# Substitutions in a minibinder against YunG

The target is YunG from Bradyrhizobium.

Target sequence: MSFEPDEIQSALRRAWSLSTASQWTPNNPAAGQCSVTALLIHELFGGDLLKTPLPAGDHFYNRIEGRRYDFTDSQFDRPIAYMDFPTNRTEAERGATSGQLAELRAAFREHRSK

Starting minibinder: DEKIEEMIKIIELDFPENKKEAIEKLKEILEKEGEEFMKSEKGIKAMLQLGFSPEEIKSIYAIFFRVQGENIEEAQKKLEEIEKRILELANQ

Co-folded model of the target and the binder:
């Protein structure tokens, strides 16, 4: 599976649901999705897991081939000030159940192939 | 000074509109006391009294360490220590 950011973003937007995070809404489909999405991208494409402490809690995202990718940044009204703290799967998994990750994995693969 | 102004700018960017009144009070304190406000437990207590949650205060400290030019690893270690202290004071 090749790392194509625009295609990945499009597939993720279609894949996010209440089954991948309870905060999901039609108007903000990325809401609550940062942990499960960062975990899936790390699982599929490797790289590093990163985090930034925000008022609502730690925000998780990825670094792939040295570049930052925040596929869930659309949940924010304005750009955030990234800290790029290194993190790991154990910390990110605190914000996502195995069921949510399994649901996102299946949905992402379905929409990526279309 | 410039670091405090940068810190305030990032805080205003990161926080939701319903915290605007608390942020304006924090801004006034930071403009008067500068970075010394952030270096003591008095700062943590004052932010709790202004209505900031522990996670909100943690994010404010992260911004502070960033504008101070802290090495990423040192900032993360200090933030872990400060988080423990925030939680202790919040439970008093």
């Amino acid at each position: 599976m090749s790392f194509e950011p625009d295609e990945i973003q499009s597939a993720l937007r279609r894949a996010w649901s209440l089954s991948t995070a309870s905060q999901w809404t039609p108007n903000n489909p990325a809401a609550g999705q940062c942990s499960v999405t960062a975990l899936l991208i790390h699982e599929l494409f490797g790289g590093d897991l990163l985090k930034t402490p925000l008022p609502a809690g730690d925000h998780f995202y990825n670094r792939i081939e040295g570049r930052r990718y925040d596929f869930t940044d659309s949940q924010f009204d304005r750009p955030i000030a990234y800290m790029d703290f290194p993190t790991n799967r154990t910390e990110a998994e605190r914000g996502a159940t195995s069921g949510q990750l399994a649901e996102l994995r299946a949905a992402f693969r379905e929409h990526r192939s279309k | 000074d410039e670091k405090i102004e940068e810190m305030i700018k990032i805080i205003e960017l990161d926080f939701p509109e319903n915290k605007k009144e608390a942020i304006e009070k924090l801004k006034e304190i930071l403009e008067k006391e500068g970075e010394e406000f952030m270096k003591s437990e008095k700062g943590i207590k004052a932010m709790l009294q202004l209505g900031f949650s522990p996670e909100e205060i943690k994010s404010i400290y992260a911004i502070f360490f960033r504008v101070q030019g802290e090495n990423i690893e040192e900032a993360q270690k200090k933030l872990e220590e400060i988080e423990k202290r925030i939680l202790e004071l919040a439970n008093q």

Every structure and outcome here comes from computing and comparing predicted complexes, and none is measured.

1. The L13K variant is predicted to bind the target less avidly than the starting design, our first reference. Leu13, in binder helix 1, rests against target Arg78. Lysine keeps that contact and adds a hydrogen bond to the backbone of target Pro79, but placing a positive charge beside an arginine may cost more than the bond returns.

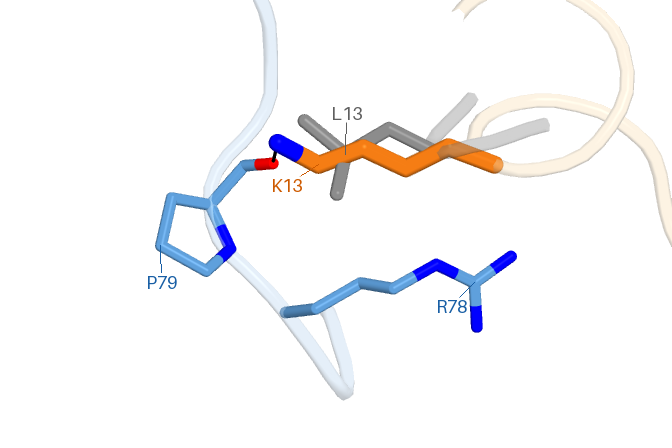
L13K beside target Arg78 and Pro79, with the old side chain gray, the new one orange and target residues blue. Dashes in these pictures mark polar contacts in a single prediction; the description keeps to bonds found in a majority of the models.

2. A62D binding outlook: predicted to be strongly negative. Ala62, in binder helix 5, touches target Pro53, whereas the aspartate variant cannot be placed reliably on the target. Burying a carboxylate against a nonpolar ring is a plausible cause.

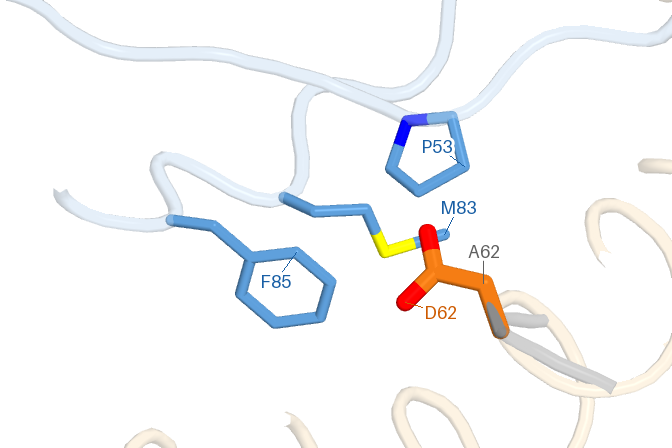
A62D overlaid on the reference pose, with target Pro53, Met83 and Phe85.

3. Once I10T+E56D is made, the predicted interaction is severely undermined. In the reference, binder Ile10 in helix 1 meets target Ala81, and binder Glu56 in helix 5 meets target Pro55. The variant has no dependable binding mode. Both replacements offer less carbon surface for packing, but their effects cannot be separated.

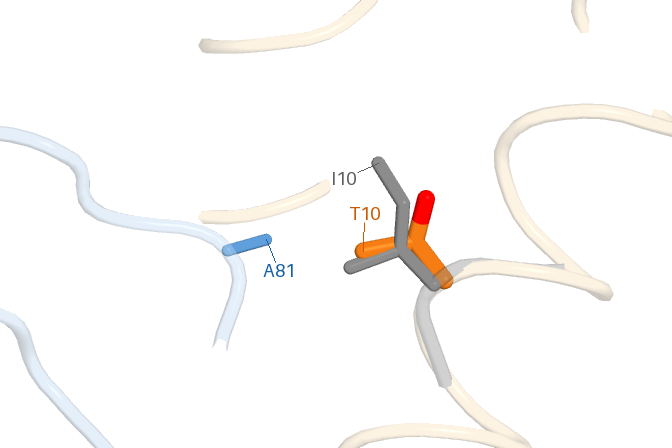
I10T overlaid on the reference pose, with target Ala81.

4. I'd call F15M a heavy loser for predicted binding. Phe15, in a binder loop, lies against target Pro55, and with methionine the arrangement of the complex becomes uncertain. Aromatic rings stack well on proline, and a flexible chain probably cannot replace that flat face.

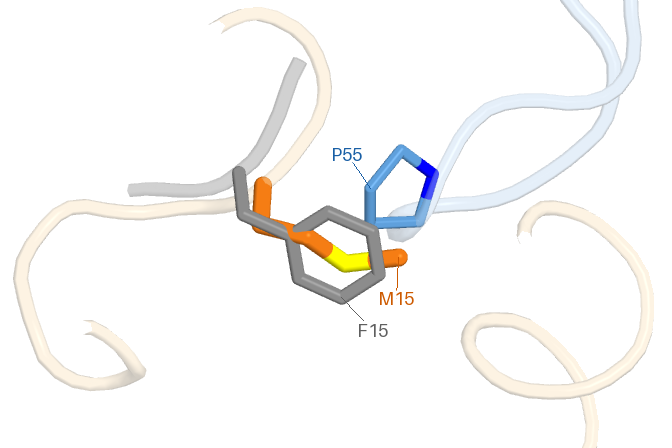
F15M overlaid on the reference pose, with target Pro55.

5. The R66V+E80N variant is predicted to bind more avidly than the reference. Arg66, in binder helix 5, contacts target Ala81 and Met83 and hydrogen-bonds to the backbone of target Tyr82. Valine instead sits against target Met83 and Phe85, a reasonable match for a hydrophobic side chain. Binder Ala62 also gains target Met83, while binder Lys58 loses target Pro53. Position 80, in binder helix 6, makes no lasting contact before or after, although neither substitution is tested alone. Both carry forward into the new reference.

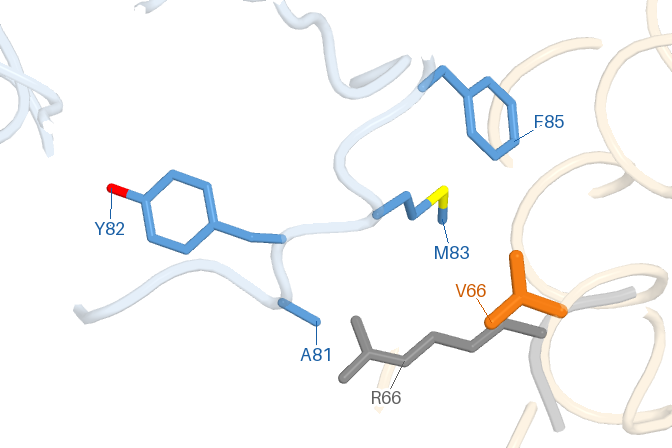
R66V with target Ala81, Tyr82, Met83 and Phe85.

6. D14Y binding outlook: expected to be very negative. Asp14, in binder helix 1, touches only target Pro55. Tyrosine also reaches target Leu54, Ile80 and Ala81, and hydrogen-bonds to the Ala81 backbone. However, the binder shifts, its Ala62 gaining target Phe85 and its Ile63 losing target Met83. The large ring may make its contacts at the expense of the overall fit.

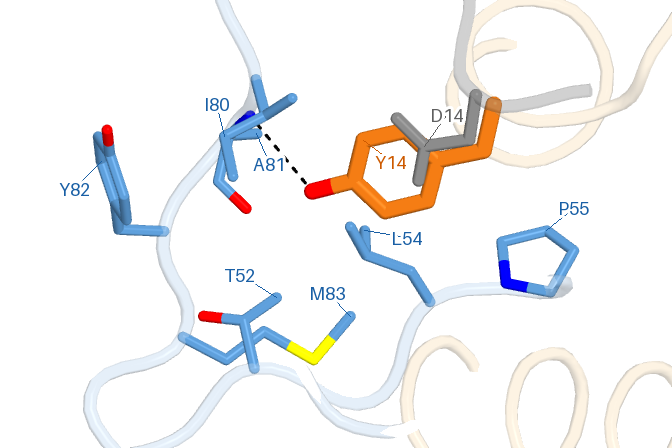
D14Y with target Thr52, Leu54, Pro55 and Ile80 through Met83.

7. Once D14Y+E56F is made, the interaction is expected to be greatly weakened. Both original residues touch target Pro55. Now binder Tyr14 lies against target Arg63, Asp84 and Pro86, and binder Phe56 finds no stable partner. Binder Leu13, Phe15 and Leu79 lose target Arg78, Pro55 and Pro53, respectively, suggesting that the original fit cannot accommodate the two rings.

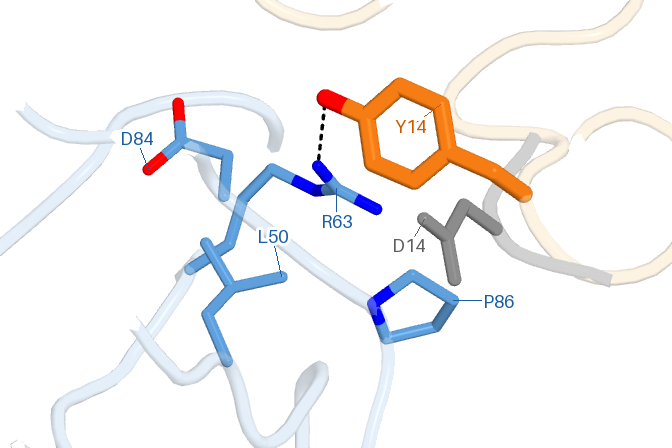
D14Y with target Leu50, Arg63, Asp84 and Pro86, the reference binder overlaid on the variant's pose.

8. I'd call D14A+E55R neutral for predicted binding, so the reference stays. Binder Ala14 still touches target Pro55. In binder helix 5, replacing Glu55 removes a negative charge near target Asp58, but arginine only grazes target Leu54 through Gly57. The backbone of binder Phe15 gains a hydrogen bond to target Arg78. These apparent benefits bring no net gain.

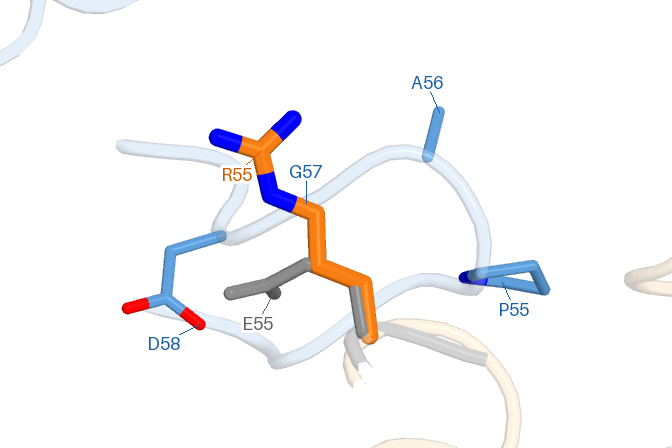
E55R with target Pro55, Ala56, Gly57 and Asp58.

9. The I72L variant is expected to bind about as well as the reference and is not kept. Either side chain, from binder helix 6, rests on target Phe85, so the site seems tolerant of similar hydrophobic shapes. Elsewhere, binder Ala62 gains target Phe85 and binder Leu13 loses target Arg78.

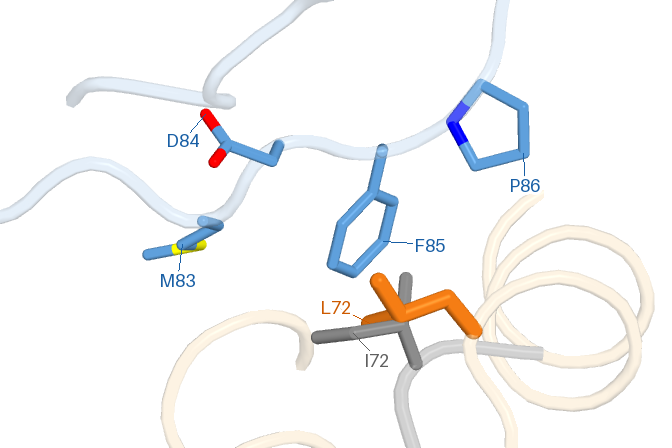
I72L with target Met83, Asp84, Phe85 and Pro86.

10. I10N+A62G binding outlook: predicted to be negative. Binder Asn10 meets target Ala81 more fully than isoleucine does, and binder Asp14 gains target Leu54 and Ala81, including a hydrogen bond to the latter's backbone. But where binder Ala62 contacts target Pro53 and Met83, glycine only brushes Met83, and binder Leu13 loses target Arg78. Removing the methyl group may loosen both packing and helix, though the pair leaves the cause open.

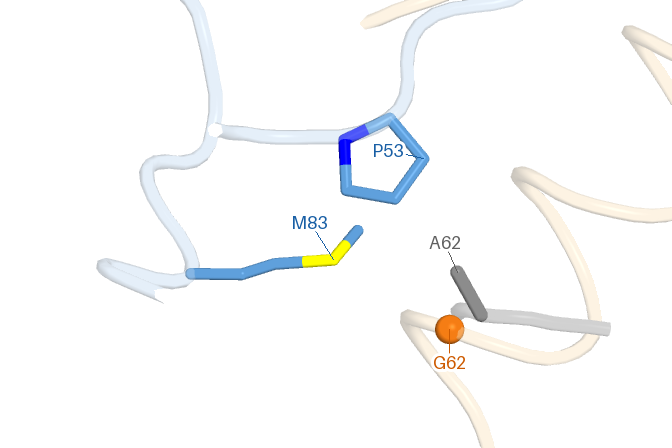
A62G with target Pro53 and Met83.

11. Once D14Y+N80E is made, the modelled interaction is badly undermined. Binder Asp14 touches target Pro55 in the reference, while binder Asn80 has no regular partner. No trustworthy placement emerges for the variant. Tyrosine is the likelier cause, since it produces a large predicted loss on its own.

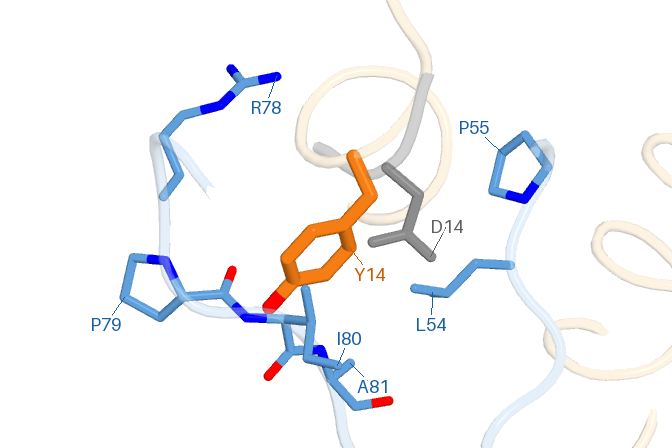
D14Y overlaid on the reference pose, with target Leu54, Pro55 and Arg78 through Ala81.

12. I'd call E56I a major loser for predicted binding. Isoleucine touches target Pro55 as glutamate does, and the only contact lost is between binder Leu13 and target Arg78. The contacts do not explain so large a drop.

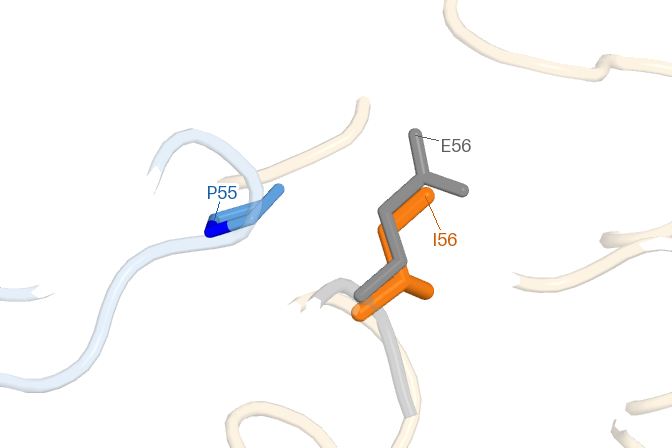
E56I with target Pro55.

13. The A75M variant is predicted to bind far less avidly than the reference. Ala75, in binder helix 6, sits against target Phe85, yet methionine holds no consistent contact. Binder Leu13 and Leu79 also lose target Arg78 and Pro53, respectively. The longer side chain probably lacks room where alanine allows a close approach.

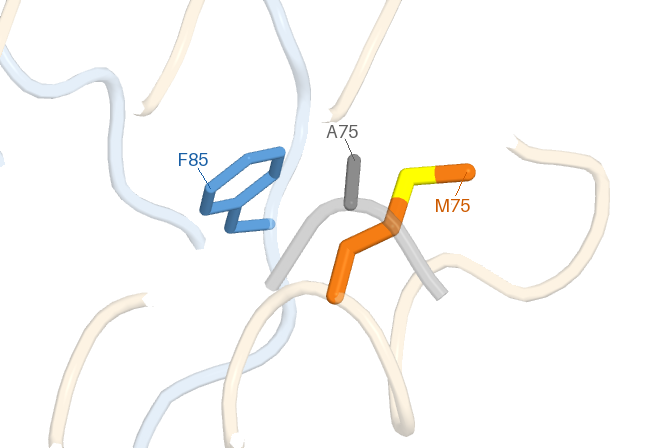
A75M with target Phe85.

14. D14N binding outlook: expected to be positive. Binder residue 14 trades target Pro55 for target Leu54 and Ala81 and hydrogen-bonds to the Ala81 backbone. Its helix 1 neighbours join in, Ile10 gaining target Ala81 and Leu13 gaining target Ile80 and Ala81, although binder Leu79 loses target Pro53. Tyrosine and aspartate reach the same backbone in earlier variants, so the advantage may lie in doing so with a compact, uncharged side chain. This variant becomes the reference.

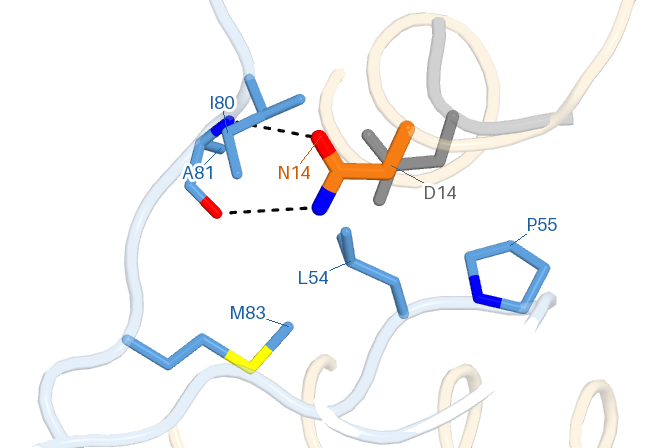
D14N with target Leu54, Pro55, Ile80, Ala81 and Met83.

15. Once L13K+I63T is made, the predicted interaction is sharply weakened. Binder Leu13 lies against target Ile80 and Ala81 and hydrogen-bonds through its own backbone to target Arg78, while binder Ile63 contacts target Met83. The variant sits differently, with lysine just skimming target Lys51 and threonine scarcely reaching target Met83 and Phe85. Lost hydrophobic packing at either site could be responsible.

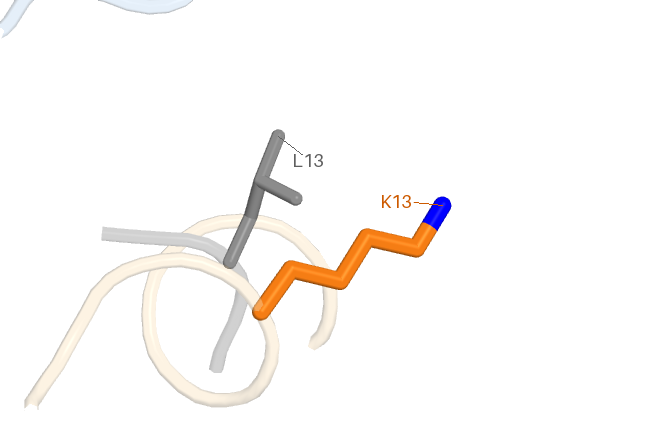
L13K, with the reference binder overlaid on the variant's pose.

16. I'd call L13K alone a big loser for predicted binding. No convincing complex replaces the one in which binder Leu13 meets target Ile80 and Ala81. The penalty is larger than in the first variant, perhaps because leucine now has more nonpolar packing to lose.

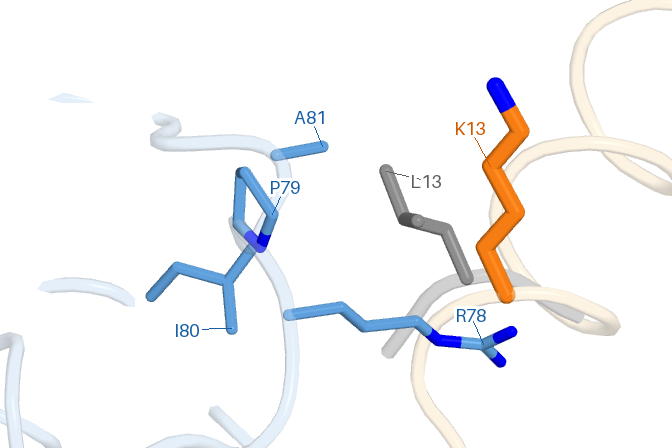
L13K overlaid on the reference pose, with target Arg78, Pro79, Ile80 and Ala81.

17. The E55D variant is predicted to bind about as well as the reference and is not adopted. Binder Glu55 lies near the similarly charged target Asp58, whereas the shorter aspartate touches target Gly57. Together with the earlier arginine variant, this suggests that the repulsion matters little.

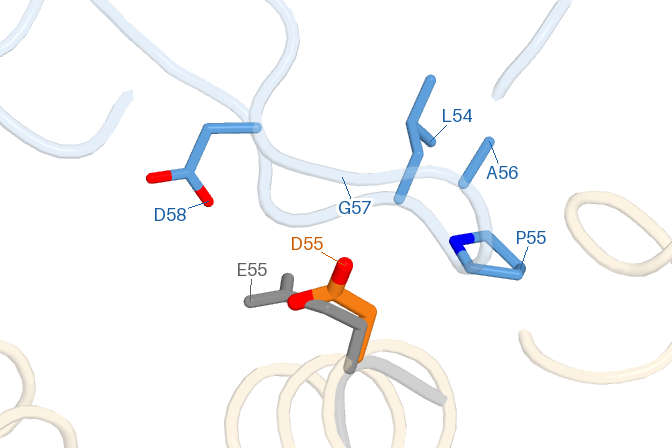
E55D with target Leu54 through Asp58.

The best design is variant 14, which carries D14N+R66V+E80N and is predicted to bind far better than the starting design, with a confidently modelled interface.

Final sequence: DEKIEEMIKIIELNFPENKKEAIEKLKEILEKEGEEFMKSEKGIKAMLQLGFSPEEIKSIYAIFFVVQGENIEEAQKKLNEIEKRILELANQ

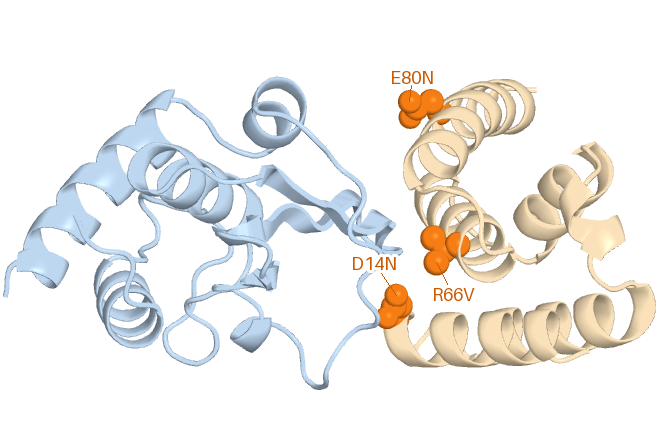
The final complex, with the target pale blue, the binder pale orange and the side chains changed by D14N+R66V+E80N as orange spheres.

Against YunG, the predictions favor close, mostly nonpolar packing on three patches. At target Ile80 and Ala81, they favor hydrophobic Ile10 and Leu13 on the binder, alongside a small neutral amide, Asn14, that bonds to the target backbone. At target Pro53 through Pro55, they favor keeping the binder's aromatic Phe15 and its Glu56. Binder Ser59 also bonds to the backbone there, and binder Lys58 forms a salt bridge with target Asp58, though neither is varied. At target Met83 and Phe85, they favor alanine at binder positions 62 and 75, surrounded by aliphatic Ile63, Val66, Leu79 and either isoleucine or leucine at 72.

Binder position 55 appears tolerant. The predictions disfavor giving the binder lysine at 13, tyrosine at 14, methionine at 15 or 75, isoleucine at 56 or aspartate at 62. Extra contacts from one side chain seem useful only when the rest of the interface still fits.